The target is a CBS-domain-containing membrane protein from Gammaproteobacteria.

Target sequence: MPETKTAKQIMSQRLVTFRPDMDILEAVRVLIDKRISGAPVLDQLGNLVGMLTERDCLKVALDASYYRESGGKVESFMTPAVINVSADTPAVEIAERFATSHLRRLPVLENGRLIGIVSRRDVLRQLESGWELDASRA

Starting minibinder: SKEKEEFLEKKAKQLQELYEEYKKADPKKREEIRKKRHKIMEEVKEVFNDEDSIEHLKFIYLYLEQLKEMRKLDEEEKKAQ

Folding the sequences together gives this model.
Amino acid sequence: MPETKTAKQIMSQRLVTFRPDMDILEAVRVLIDKRISGAPVLDQLGNLVGMLTERDCLKVALDASYYRESGGKVESFMTPAVINVSADTPAVEIAERFATSHLRRLPVLENGRLIGIVSRRDVLRQLESGWELDASRA
Amino acid sequence: SKEKEEFLEKKAKQLQELYEEYKKADPKKREEIRKKRHKIMEEVKEVFNDEDSIEHLKFIYLYLEQLKEMRKLDEEEKKAQ
Repeated sequence: MPETKTAKQIMSQRLVTFRPDMDILEAVRVLIDKRISGAPVLDQLGNLVGMLTERDCLKVALDASYYRESGGKVESFMTPAVINVSADTPAVEIAERFATSHLRRLPVLENGRLIGIVSRRDVLRQLESGWELDASRA
Repeated sequence: SKEKEEFLEKKAKQLQELYEEYKKADPKKREEIRKKRHKIMEEVKEVFNDEDSIEHLKFIYLYLEQLKEMRKLDEEEKKAQ
């Protein structure tokens, strides 16, 4: 029988993170260069304090246009209530979370620390692999 | 989608043209240009979705970068007076 993988087993091992005091333009450039739509924000102690997403960046541009301001820090625009999963969370539960929300990425925590990021595509790829193995053995 | 990429490319060209005009403009004309740029951003907002996030990020970056430079130009104009 195929083994159900956990968040820790399927998460991205290369973390792209921001600091709260980082310039917002620099953060947007990083998202473009890394080809990702969002990344977690960690404070100086390594605590997960927010998530900066493409949707947040759109708000930055609209606010700048409306209020005639030209930037700011990541912490001013990030989403501070960060929805996350634990390292032990099974992939199927993560898939259900993605299926019932607009979330594209979820931070993975272990003992209160950020250890990775799981994307919707990562979960789907894992489930498809498990399905193919089940079909071949059934 | 390809249609969305073409839309964003068209709007990016419009932003660039307005930016070049802004550099030459007096304060009254600059206010008119800022309003036009805001309208462009509102139009882009209406077609926003997660599927083309990189292309939206590139557009957002251009907009913000130009706005930063426009603010520097405004500050220089203010000091020259």

None of these binders has been made or assayed, so every structure and outcome here is a prediction.

The first step is Tyr61Leu, in the binder's third helix, where the tyrosine lies against Leu25, Val28, Arg29 and Ile32 on a target helix. Predicted affinity decreases, and the starting design remains the running best. The variant cannot be placed reliably on the target, so its contacts are unknown. A branched leucine may fit poorly on a surface that accommodates a flat ring.

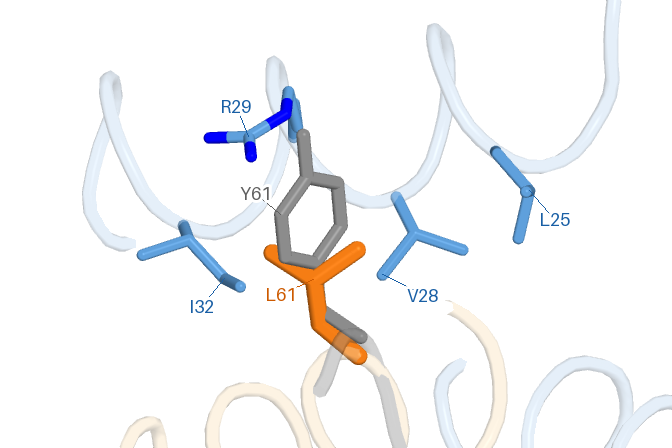
Tyr61Leu, with the old side chain in gray, the new one in orange, and target residues Leu25, Val28, Arg29 and Ile32 in blue. These views use one predicted model apiece and draw its polar contacts as dashes; the text counts only contacts that most of the models share.

Leu57Val alters the same helix one turn earlier, where the leucine sits among the target's Leu31, Ile32, Glu54 and Cys57. This variant comes out far behind in the prediction and is dropped. No dependable binding arrangement emerges. The leucine spans two target helices, and valine, shorter and branched next to the backbone, probably cannot reach far enough to fill the space between them.

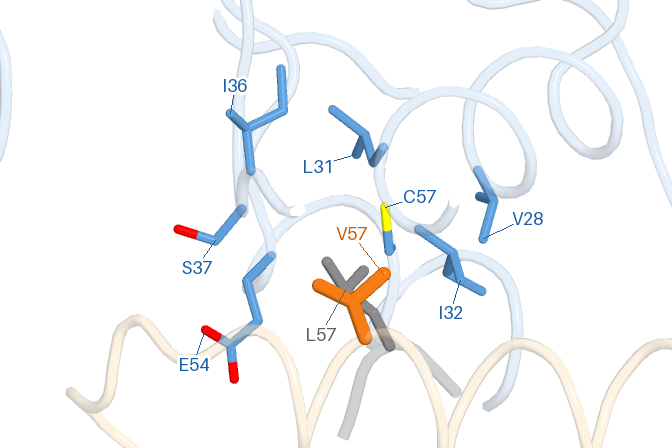
Leu57Val among target residues including Leu31, Ile32, Glu54 and Cys57.

Tyr61Asp puts a small acid in place of the binder ring that covers target Leu25, Val28, Arg29 and Ile32. Predicted affinity is about the same, and the tyrosine stays. The aspartate touches only Ile32. Elsewhere, binder Glu31 loses its salt bridge to target Arg68, and binder Arg71 leaves target Ser70. The contacts do not explain why these losses cost so little.

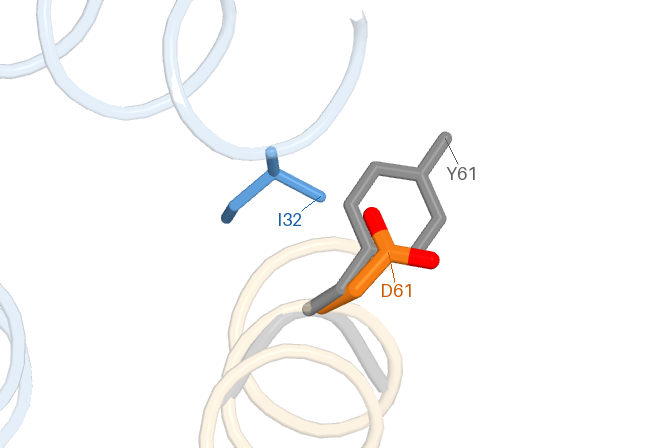
Tyr61Asp beside target Ile32, with the old binder laid onto the new pose.

Next, Ile60Val trims one carbon from a third-helix side chain that rests on the target's Cys57 and Leu58. The result is a decrease in predicted affinity, so isoleucine is retained. The modelled complex is too uncertain to read contacts from. Both residues are hydrophobic and similarly branched, which suggests that the extra reach of isoleucine is what matters.

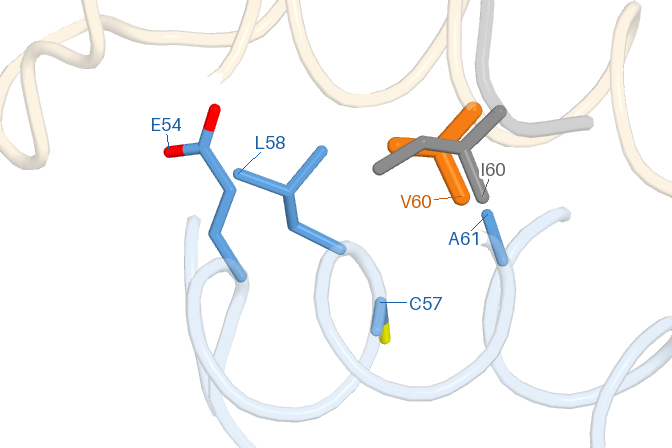
Ile60Val facing target Glu54, Cys57, Leu58 and Ala61.

In the binder's second helix, Met41Trp replaces a methionine that contacts target Ala61 and Leu62. It comes out behind the running best in the prediction and is set aside. There is no trustworthy placement for this variant. Methionine can bend to fit between helices, whereas a large, rigid indole may hold the two surfaces apart.

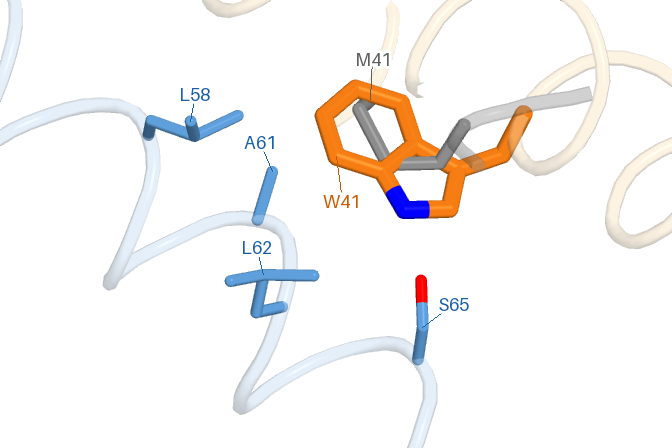
Met41Trp near target Leu58, Ala61, Leu62 and Ser65.

Leu64Val shortens a third-helix residue that meets Leu25, Val60 and Ala61 of the target. The prediction puts the two designs about level, and leucine is kept. Valine reaches the same partners. Binder Glu42 gains a hydrogen bond to target Tyr66, and binder Ile60 and Lys68 pick up target Ala61 and Leu25, respectively. Against that, binder Glu31 loses its salt bridge to target Arg68, and binder His38 no longer rests on target Ser65. The gains and losses may roughly cancel.

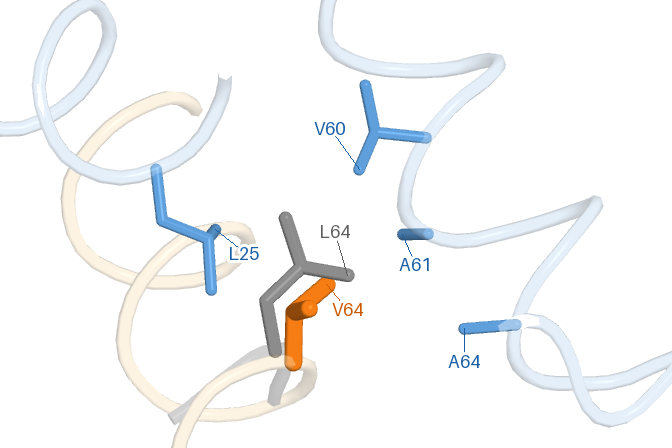
Leu64Val with target Leu25, Val60, Ala61 and Ala64.

Asp50Gly removes a side chain from the loop between the binder's second and third helices, where the aspartate only grazes target Arg55, His102 and Arg104. Predicted affinity increases, and this design becomes the running best. Glycine still just brushes the two arginines, while farther away binder Arg71 gains a hydrogen bond to target Ser70. The local contacts offer little explanation. One possibility is that glycine's wider range of backbone angles lets the loop turn more easily and the helices settle onto the target.

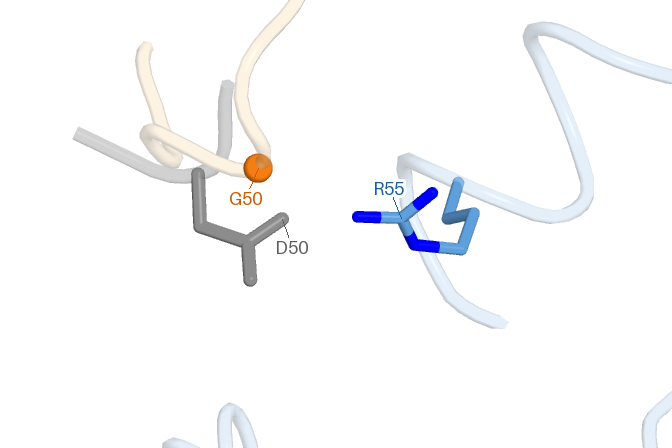
Asp50Gly beside target Arg55, with the old binder laid onto the new pose.

With Gly50 carried forward, Leu64Phe introduces an aromatic ring where the binder's leucine meets target Leu25, Val60 and Ala61. Predicted affinity decreases sharply, and the substitution is not kept. The binder no longer takes up a well-defined position. As the helix sits in this design, the site may have too little room for a ring.

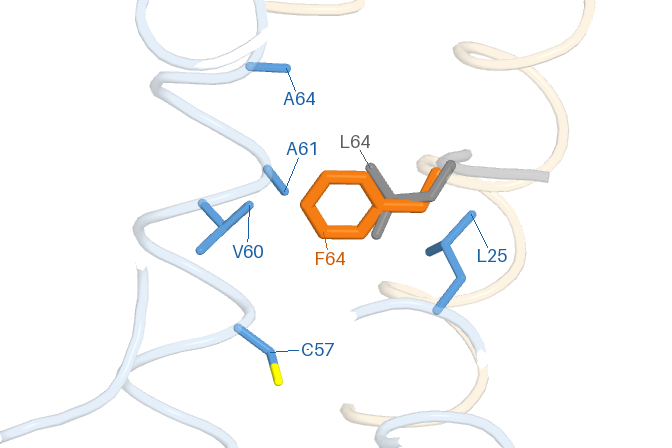
Leu64Phe with target Leu25, Cys57, Val60, Ala61 and Ala64.

Asn49Lys adds a positive charge at the end of the binder's second helix, at a residue with no lasting hold on the target. Predicted affinity hardly moves, leaving the running best as it is. Lysine finds no steady partner either, which probably accounts for the tolerance. Binder His38 trades its hydrogen bond and packing with target Ser65 for contact with Leu62, and binder Met41 loses target Ala61.

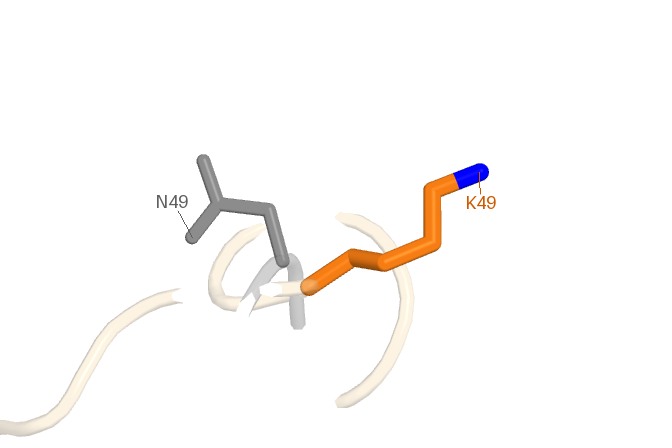
Asn49Lys, with no target residue close enough to be drawn.

Glu65Lys reverses the charge of a third-helix residue that only skims target Leu25. In the prediction it comes out behind, so glutamate stays. Lysine makes the same marginal contact, which leaves the loss unexplained. A longer-range electrostatic effect, within the binder or with the target, is possible.

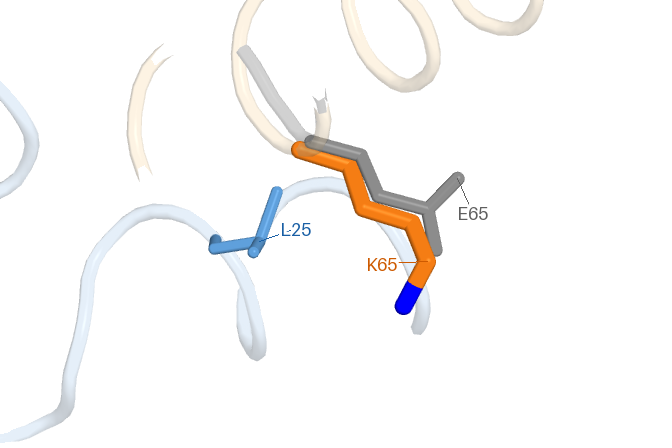
Glu65Lys next to target Leu25.

Near the end of the binder's second helix, Phe48Val replaces a ring that lies across target Glu54, Arg55 and Leu58. Predicted affinity decreases, and phenylalanine is retained. Valine makes no consistent contact with the target. Binder Met41 also loses target Ala61, and binder Leu67 loses target Ser70. Valine seems too short to cover Leu58 and the nonpolar stems of the two charged side chains.

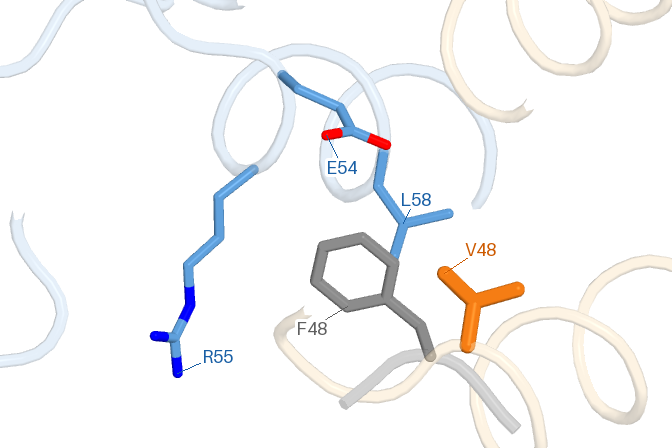
Phe48Val opposite target Glu54, Arg55 and Leu58.

Lys45Ala cuts back a second-helix lysine that leans on target Leu62. There is essentially no change in predicted affinity, and the substitution is not carried forward. Alanine keeps the Leu62 contact and also touches target Leu58. Since both partners are hydrophobic, the part of the side chain nearest the backbone is probably enough, and the charge adds little.

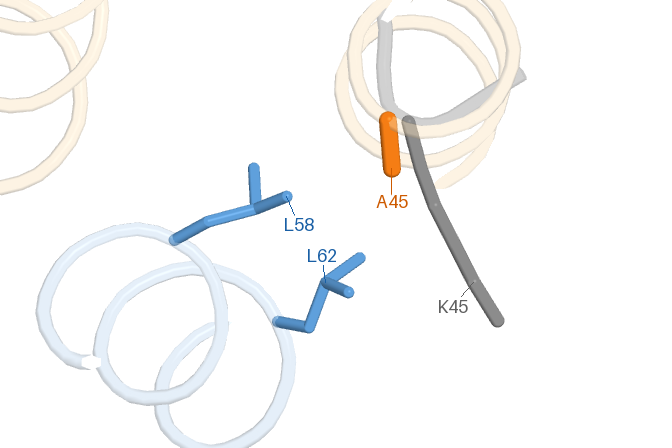
Lys45Ala beside target Leu58 and Leu62.

Tyr61Trp enlarges the binder ring that lies over target Leu25, Val28, Arg29 and Ile32. The prediction places it far behind the running best, and it is discarded. No credible complex is available to inspect. The fused rings may be too wide to lie against this helix without displacing neighbouring binder residues.

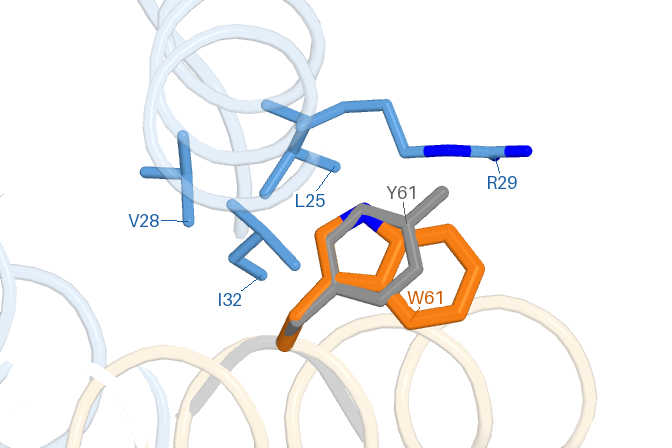
Tyr61Trp against target Leu25, Val28, Arg29 and Ile32.

Tyr61Gln offers the same target patch a flexible, neutral, polar side chain in place of the tyrosine. Predicted affinity decreases, so the running best is unchanged. Glutamine holds on to Ile32 alone. The backbone of binder Gly50 gains a hydrogen bond to target Arg104, binder Arg71 switches its hydrogen bond from target Ser70 to the backbone of Ala64, and binder Leu67 leaves Ser70. Reduced coverage of the patch may contribute, but it cannot be the whole reason, because aspartate gives up the same contacts in the starting design without a clear penalty.

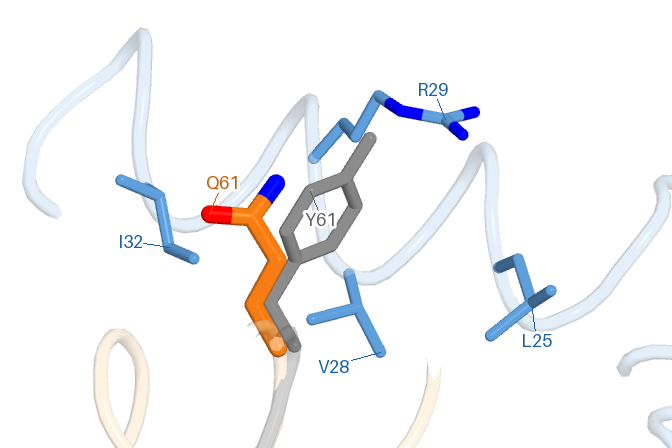
Tyr61Gln with target Leu25, Val28, Arg29 and Ile32.

Phe48Trp places a larger aromatic group where the binder's phenylalanine meets target Glu54, Arg55 and Leu58. It comes out behind in the prediction and is not adopted. Tryptophan still contacts Arg55 and Leu58 but misses Glu54. Taken with the valine result, this suggests that the site suits the size and shape of phenylalanine better than something either smaller or larger.

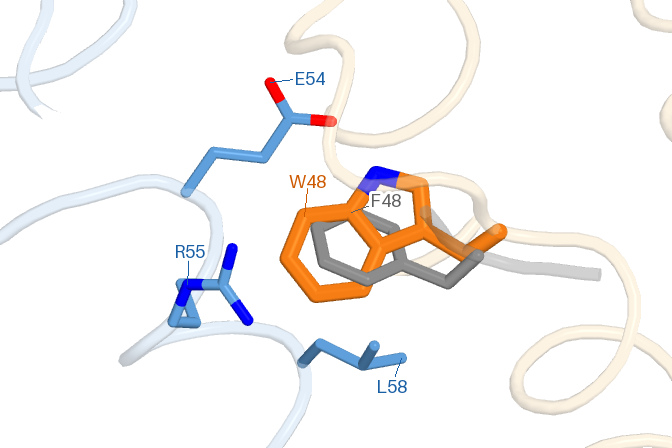
Phe48Trp near target Glu54, Arg55 and Leu58.

Leu67Asn swaps a hydrophobic third-helix residue, in contact with target Ala64 and Ser70, for a small polar one. The variant comes out ahead in the prediction, making Asp50Gly/Leu67Asn the running best. Asparagine lies against target Tyr67, as binder Arg34 now does too, and the backbone of binder Gly50 hydrogen-bonds to target Arg104. Binder His38 moves from target Ser65 to Leu62, giving up its hydrogen bond, and binder Met41 loses target Ala61. Such widespread changes suggest that the interface resettles around the target's Tyr67, so the benefit may extend beyond asparagine's own contact.

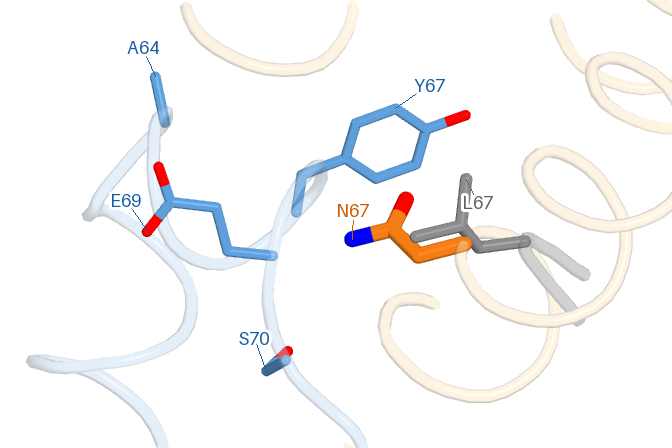
Leu67Asn with target Ala64, Tyr67, Glu69 and Ser70.

Leu64Phe is now applied to this running best, in which the binder's leucine contacts target Phe77. Predicted affinity increases, and the substitution is kept. The ring nestles among target Ile24, Cys57, Ala61, Tyr66 and Phe77. Binder Asn67 gains contact with target Tyr66, and the backbone of binder Met70 hydrogen-bonds to target Tyr67. Binder Met41 loses target Leu62, and binder Ser53 loses a backbone hydrogen bond to target Glu54.

The same substitution falls far behind in the prediction when binder position 67 is leucine, and that residue is the only difference between the two backgrounds. Asn67 probably permits an arrangement in which a larger, partly aromatic pocket is open to the ring.

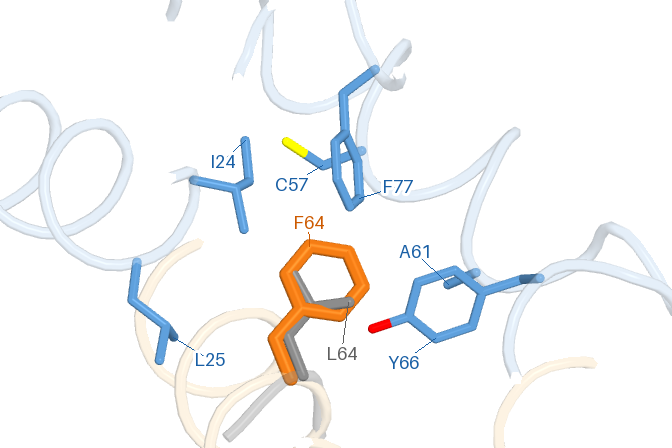
Leu64Phe among target Ile24, Leu25, Cys57, Ala61, Tyr66 and Phe77.

Glu77Met removes a charge near the end of the binder's third helix, where the glutamate has no persistent target contact. A large decrease in predicted affinity follows, and glutamate stays. The variant's position on the target is uncertain, and no direct contact of the glutamate accounts for the drop. It may help stabilize the helix through the binder's nearby lysines, which methionine could not do by charge.

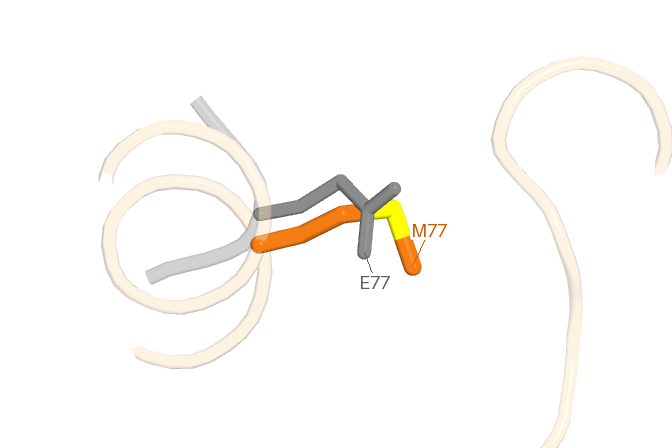
Glu77Met, with the variant laid onto the earlier design's pose and no target residue close enough to be drawn.

The best design overall is Asp50Gly/Leu64Phe/Leu67Asn, which comes out far ahead of the start in the prediction and has a confidently modelled interface.

Its sequence: SKEKEEFLEKKAKQLQELYEEYKKADPKKREEIRKKRHKIMEEVKEVFNGEDSIEHLKFIYLYFEQNKEMRKLDEEEKKAQ

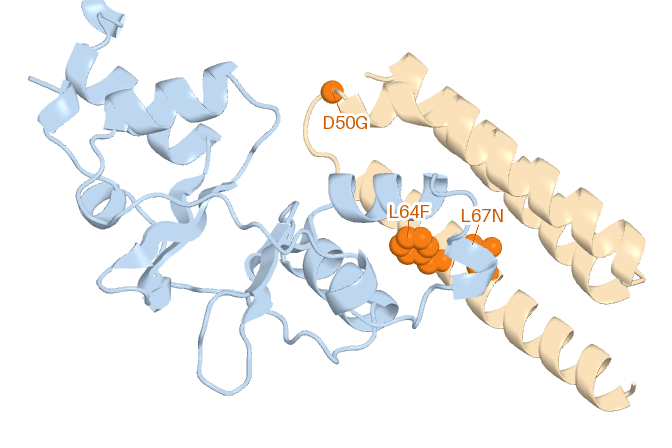
The whole final complex, with the target in pale blue, the binder in pale orange and the side chains that differ from the start as orange spheres.

Against this target, the predictions favor a closely fitted hydrophobic stripe along the binder's third helix. Leu57 meets target Leu31, Ile32 and Glu54, and Ile60 meets target Cys57, and both appear to need more reach than valine has. Binder Tyr61 covers target Leu25, Val28, Arg29 and Ile32. No replacement tried there improves on it, although aspartate draws level. On the second helix, Phe48 against target Leu58 is preferred to both valine and tryptophan.

The predictions also favor glycine at binder loop position 50, whose backbone bonds to target Arg104, and a small polar asparagine at 67 paired with phenylalanine at 64. That ring fills the pocket by target Ile24, Tyr66 and Phe77, while binder Tyr22, Arg34, Asn67, Met70, Arg71 and Asp74 gather around target Tyr67. The binder changes to avoid, by the same predictions, are shortening positions 48, 57 or 60, placing tryptophan at 41, 48 or 61, using leucine or glutamine at 61, and introducing Phe64 while 67 is still leucine. The binder's Glu65 and Glu77 are also preferred to the replacements tried, even though they have little or no contact with the target at those steps.